Researcher: The target is MJ0448, an uncharacterized protein from Methanocaldococcus jannaschii, and the binder is a nanobody.

Target sequence: MIKILVDNTAYKKFFAQHGFSALIEINNKRILFDAGQNSITLRENLRLFNEKEGFDYIVLSHGHYDHCDGLKYVIENDLINGKVIAHKDAFLDKYAGNRYIGIDEEIKEYLLKKADLEIIEEPYKIDKDIIVSGYVPREYEYEMEEFQCIKDGKRVKDEVNDDMFLIAKGILITGCSHSGIINVVEYGKKLSEIKGVLGGFHLVGVSDNYLNRIVDYFKSQDFWIMPMHCTGFKALTKLSQLNNFVYGHVGKIIGI

Starting nanobody: QVQLVESGGGMVQPGGSLRLSCAASGFTFDDYRMSWVRRAPGKGPEWVSTISWSGGSTSYADSVEGRFTISRDNAKNTLYLQMNSLKPEDTALYYCARDETWYESGFDYWGQGTQVTVSS

Computed backbone of the complex, before any changes:
Amino acid sequence: MIKILVDNTAYKKFFAQHGFSALIEINNKRILFDAGQNSITLRENLRLFNEKEGFDYIVLSHGHYDHCDGLKYVIENDLINGKVIAHKDAFLDKYAGNRYIGIDEEIKEYLLKKADLEIIEEPYKIDKDIIVSGYVPREYEYEMEEFQCIKDGKRVKDEVNDDMFLIAKGILITGCSHSGIINVVEYGKKLSEIKGVLGGFHLVGVSDNYLNRIVDYFKSQDFWIMPMHCTGFKALTKLSQLNNFVYGHVGKIIGI
Amino acid sequence: QVQLVESGGGMVQPGGSLRLSCAASGFTFDDYRMSWVRRAPGKGPEWVSTISWSGGSTSYADSVEGRFTISRDNAKNTLYLQMNSLKPEDTALYYCARDETWYESGFDYWGQGTQVTVSS
């Protein structure tokens, strides 16, 4: 079962916020995929789902605050029962223009010094039905917002090599797809059968030509799509016309 | 109700200093990133600085880096902006804002602002 905990859109009683988080429960494992932007939104949406227990795994899709800083709640309430899985670049100081967009320093220090942190670059199997991608190869052209990070004391271009997704029983879950959504999906097909794709497709601010290519790509696919978070309104208006589109929001529950 | 109340503005000569404060109420202050935004006469809003919820991560517009320092006191629900080496170009109405996202109109609540005037 997959529950959408944080998204820019919420159903009725739930709270919306810029960010993403999903709870995955299969094979007696509780996996938190991203934690949203803050403590209060994650806490209240978990409470509204009656979710009280800790997590056996936490997976960070990448090191941006709108995916990680909700871990404040998780850490302060001792809800990490097992491993935190991330790419090493998730912990870089990250910027959009001059604006800091990385993980909050207190969360970063906790994860690096106290958590059971599993740093990955290659595909990582949690079990037979659950795989975390690791680094996503950039085999297809894509458009990416210009990000920066600090490496060796210097501000350099951030390729967001820490962008990762999770597949649970053929459902691909992505945070923002900063490696390009076609690269995410095509790499996912090499790792598993794909029945559905949900999360942020990061199509905010992309060219019309690239957006049309994305629409054409998904029109030809046999799986459903649930674009959310950073996908953007313009992209949603086009993708929502596809027969395989599913409307996503906080409060959504996906059976698996 | 969310409230953000700025203070500490005034008139100052070039090269002078001011410290702005923003009192926050009606929400859990230490759960939110906070920003200073300014509006010069006849111009739209300009982002000045952002601070993470813990205060451990800060960032600044190029025009103010090295001169301005953002800080917060989560125990007092207060945001600060220390402004040094002030220039006439810093003349603006300064707003405390609750920061949500970098790639849209990313501030969901604003104060009424405090005026800073830098002139000889």

Where does the nanobody sit?

Modeller: Across target loops carrying H18, Y65 and N98 to D104, and helices carrying I40 and K72. All structures and binding effects here are computed predictions, not laboratory measurements. Numbering is sequential along each chain, without an antibody scheme.

Researcher: In which direction do the binder mutations T28E and T58H push binding?

Modeller: Nowhere much; predicted binding stays put. In CDR1, T28 only grazes target I40, whereas the longer glutamate rests against it and forms a salt bridge with target R43. In CDR2, H58 loses threonine's faint contact with target Y100. The added bridge brings no net benefit, so the starting design stays.

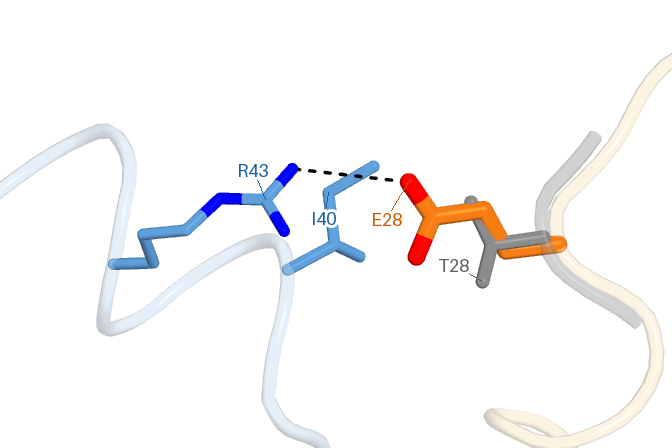
T28E beside target I40 and R43, with the old side chain gray, the new one orange and target residues blue. Here and below, any dashes link polar atoms that lie close in one sampled model; the text counts only contacts that most of the models share.

Researcher: Should I expect T28E with T50I to boost binding?

Modeller: No, expect a probable decline. E28 again pairs with target R43. In CDR2, isoleucine presses against target R99, which T50 only brushed, while binder W102 loses its packing on that arginine. The larger side chain may disturb its neighbour, though this variant doesn't isolate it. Neither mutation is kept.

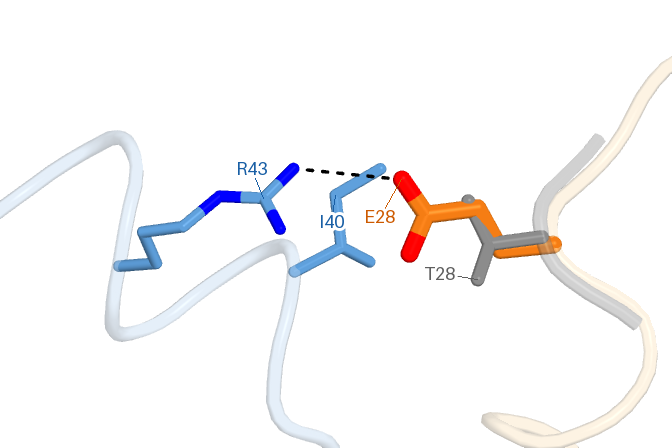
T28E with target I40 and R43.

Researcher: If we introduce S57Y, should the binder improve?

Modeller: No, a decline is predicted. This CDR2 serine lies against target Y100. Tyrosine keeps that contact, reaches target D93, D104 and E105, and hydrogen bonds to D93 and K108. However, binder D31 and E100 lose their hydrogen bonds to the target backbone at I40 and H18, respectively. Accommodating the ring may cost more than it earns, and serine stays.

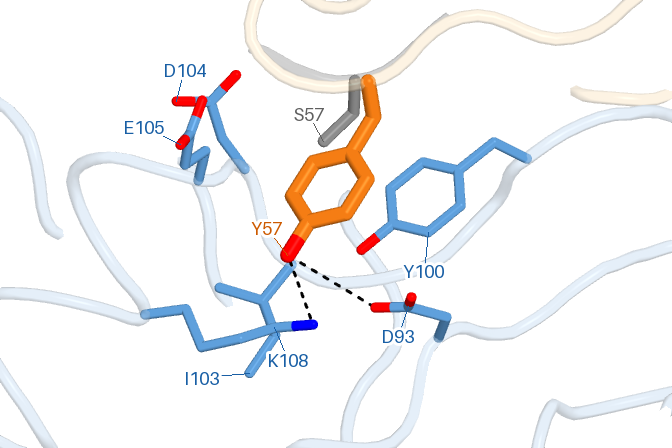
S57Y with target D93, Y100, I103, D104, E105 and K108.

Researcher: Does T50V improve affinity for the target?

Modeller: Yes, predicted affinity improves, making this the best design so far. Valine replaces threonine's hydroxyl with a methyl and only skims target R99 and Y100. Nearby, binder S52 settles against target D104, and binder S59 trades packing on target R99 for Y95 and a hydrogen bond to the N98 backbone. A nonpolar side chain smaller than isoleucine may seat CDR2 better.

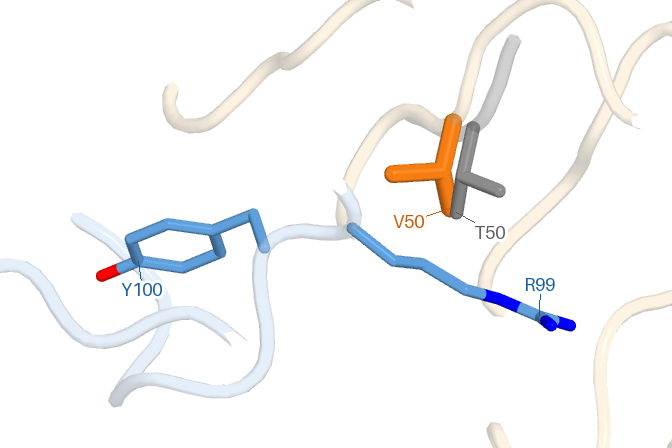
T50V with target R99 and Y100.

Researcher: Should T28E, S35N and V50T go into affinity maturation together?

Modeller: No; they are predicted to undermine binding severely. E28 bridges to target R43, and N35 in CDR1 just reaches target R99, where serine had no lasting contact. With threonine back at 50, binder S59 loses its bond to the target N98 backbone. Binder E100 also lets go of target H18. Removing valine probably contributes, but the mutations' shares can't be separated. The T50V design stays.

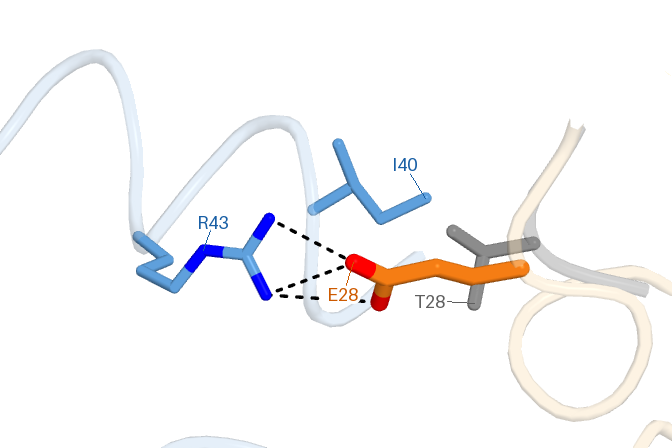
T28E alongside target I40 and R43.

Researcher: Which way do T28E and T58K push binding?

Modeller: Slightly upward in the prediction, so both join V50 in the best design so far. E28 adds packing on target I40 and the R43 salt bridge, and binder D31 gains a hydrogen bond to the target S39 backbone. K58, like threonine, hardly meets target Y100. Neither mutation can take the credit alone.

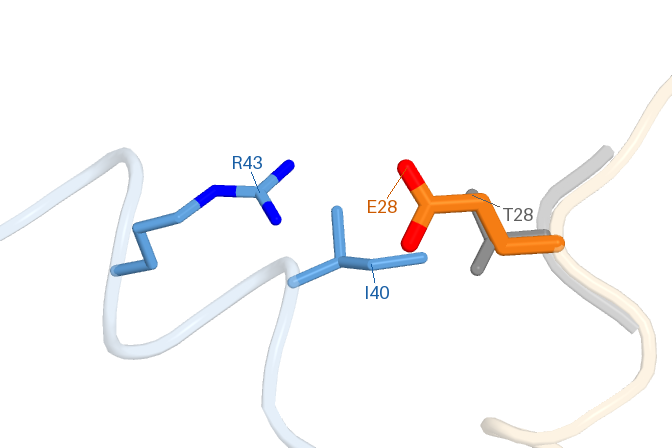
T28E near target I40 and R43.

Researcher: Should I expect a boost from Y32H?

Modeller: No, expect essentially no change. In this design, the CDR1 tyrosine lightly touches target N38 and I40. The smaller, more polar histidine hydrogen bonds to N38, and binder W102 gains a backbone hydrogen bond to target R99, but binder E28 loses its salt bridge. These effects may cancel, and Y32 stays.

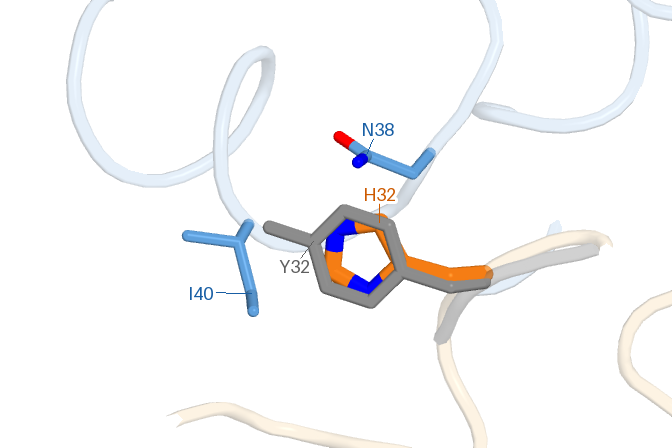
Y32H with target N38 and I40.

Researcher: If we introduce E28Y, should we expect improvement?

Modeller: No, expect no meaningful change. Tyrosine still lies against target I40 but cannot form the salt bridge with R43. Binder D31 loses its bond to target S39, while binder Y103 and E104 pick up target C230 and N8, respectively. The bridge therefore looks dispensable, though the best design so far remains as it is.

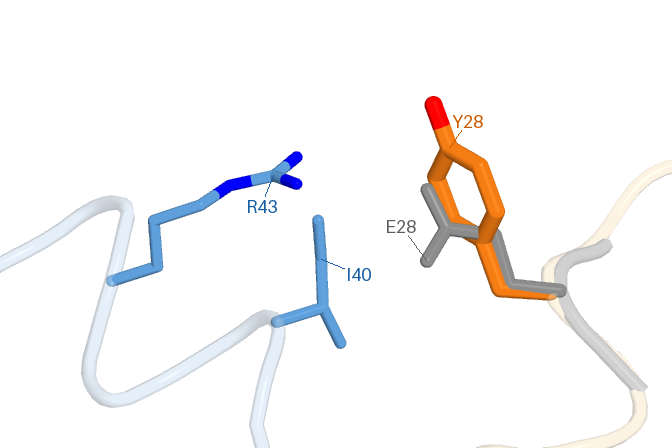
E28Y with target I40 and R43.

Researcher: Tell me whether K58F with Y103H improves affinity.

Modeller: No, modelled affinity probably drops, and neither is kept. F58 is as marginal against target Y100 as lysine. In CDR3, Y103 rests on target H18 and V204; histidine gives up both for a hydrogen bond to target E145. Losing the larger ring's packing is a plausible cost, although F58 could also contribute.

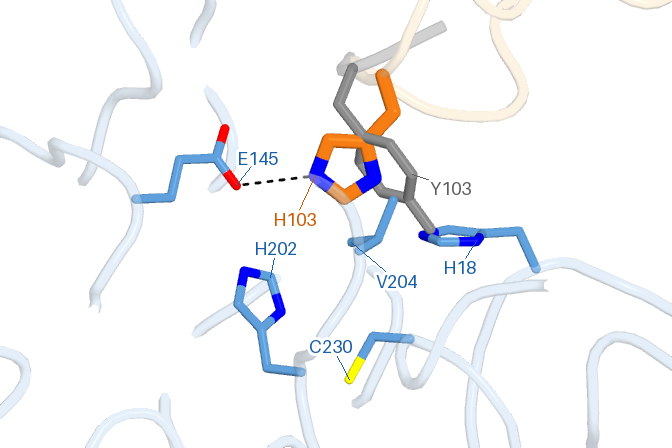
Y103H with target H18, E145, H202, V204 and C230.

Researcher: Do K58T and E100Q belong in the maturation round?

Modeller: No; together they weaken predicted binding greatly and are left out. T58 has no stable target contact. In CDR3, E100 lies against target H18 and hydrogen bonds to its backbone, while its own backbone bonds to target Q37 and Y65. Glutamine, similar in size but uncharged, keeps only the Q37 bond. Binder D31 also loses contacts with target N38 and S39. Both loops appear loosened, but the cause can't be pinned on one mutation.

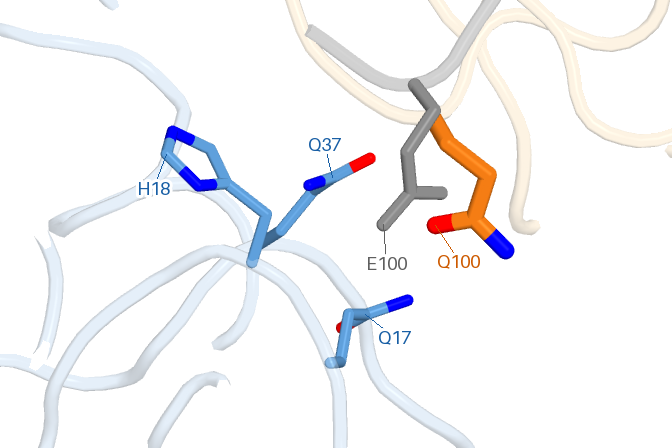
E100Q with target Q17, H18 and Q37.

Researcher: In which direction do E28Y and K58Y move binding?

Modeller: Upward, by prediction, and this becomes the best design so far. Y28 keeps the packing on target I40 without the R43 bridge, and Y58 only grazes target Y100, as lysine did. Since E28Y alone is neutral, the gain seems to come from Y58 or the combination. The contacts don't explain it; binder D31 even loses those with target N38 and the S39 backbone.

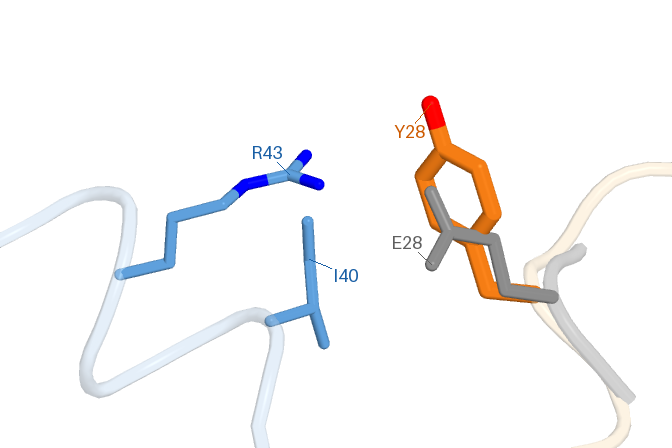
E28Y alongside target I40 and R43.

Researcher: Should I expect Y28E, Y58T and F107Y to boost binding?

Modeller: No, expect a decline. E28 regains the bridge to target R43 but loses the packing on I40, and T58 remains at the fringe of target Y100. In CDR3, F107 lies against target R99, whereas tyrosine scarcely reaches it. The added hydroxyl may fit poorly, or losing Y58 may matter more. None is carried forward.

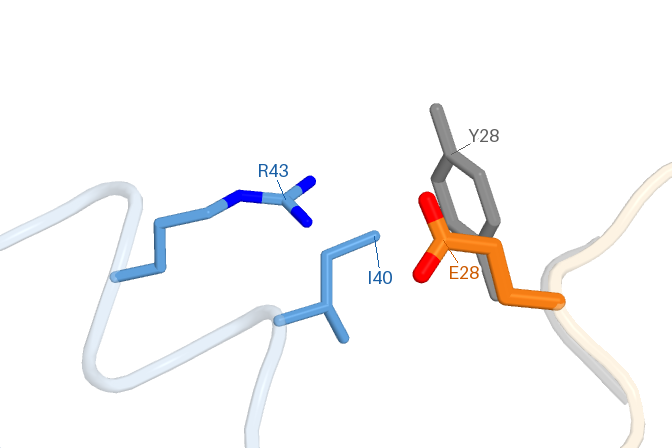
Y28E with target I40 and R43.

Researcher: If we introduce E100N, should the binder improve?

Modeller: No, no meaningful change is predicted. The shorter asparagine gives up target H18 but hydrogen bonds to target Q17 and Q37, and its backbone still holds Q37 and Y65. A negative charge seems unnecessary here, though E100 stays.

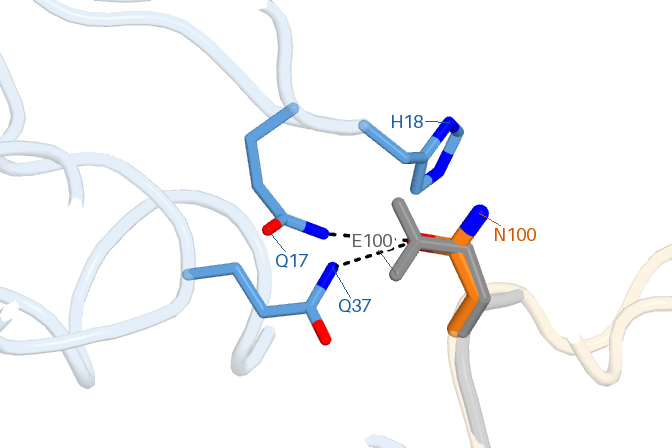
E100N with target Q17, H18 and Q37.

Researcher: Does E100L improve affinity?

Modeller: No, computed affinity is steady, so E100 again stays. Leucine loses the contacts with target H18, and binder T101 loses its hydrogen bond to that histidine too. Yet the backbone bonds to target Q37 and Y65 survive, as with asparagine. The variant containing glutamine loses the Y65 bond, which suggests that backbone placement matters more here than side-chain chemistry.

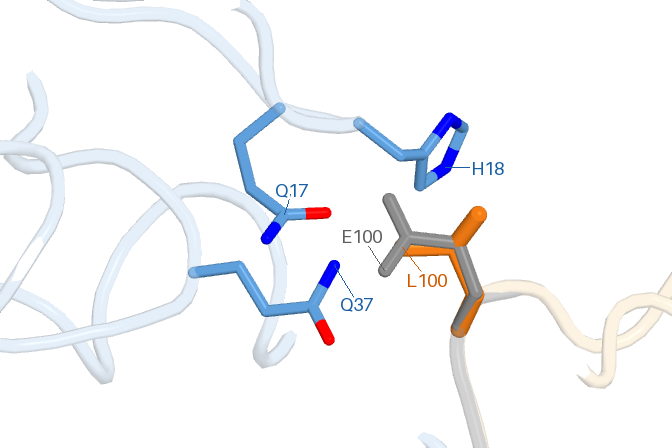
E100L with target Q17, H18 and Q37.

Researcher: Which design is best overall?

Modeller: The one carrying T28Y, T50V and T58Y. It is predicted to bind far better than the start, with a confidently modelled interface.

Final sequence: QVQLVESGGGMVQPGGSLRLSCAASGFYFDDYRMSWVRRAPGKGPEWVSVISWSGGSYSYADSVEGRFTISRDNAKNTLYLQMNSLKPEDTALYYCARDETWYESGFDYWGQGTQVTVSS

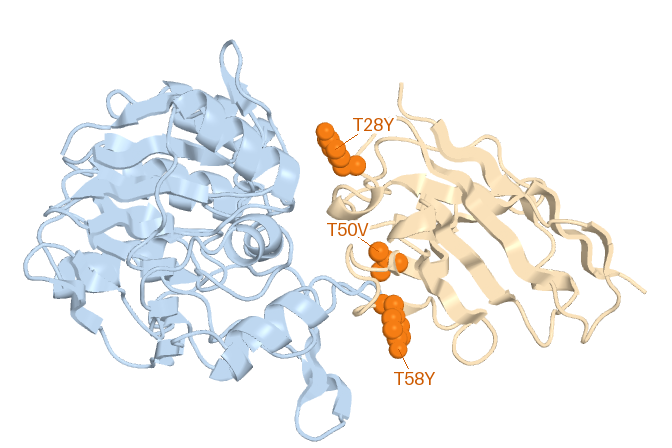
The whole final complex, with the target pale blue, the binder pale orange and side chains that differ from the start as orange spheres.

Researcher: What does this target want from a binder?

Modeller: The predictions favor aromatic packing surrounded by polar anchors. Binder W102 nestles among target Y65, I101 and F147, binder W53 lies against target K72 and I107, and binder Y103 covers target H18 and V204. Acidic binder D30 and D31 pair with target K72, and binder D99 with target R99. The small binder serines at 52 and 54 hydrogen bond to target D104, and the one at 59 to the backbone of target N98 and Y100. Apart from Y103, these roles rest on contacts alone.

Among the mutated binder positions, the predictions favor compact, nonpolar valine at 50 and tyrosines together at 28 and 58. Position 100 accepts glutamate, asparagine or leucine, each keeping its backbone bonded to target Q37 and Y65. They argue against tyrosine at 57 and, less directly because other mutations accompany them, against N35, I50, Q100, H103 and Y107. Avoid adding a local contact at the expense of existing CDR3 packing and backbone hydrogen bonds.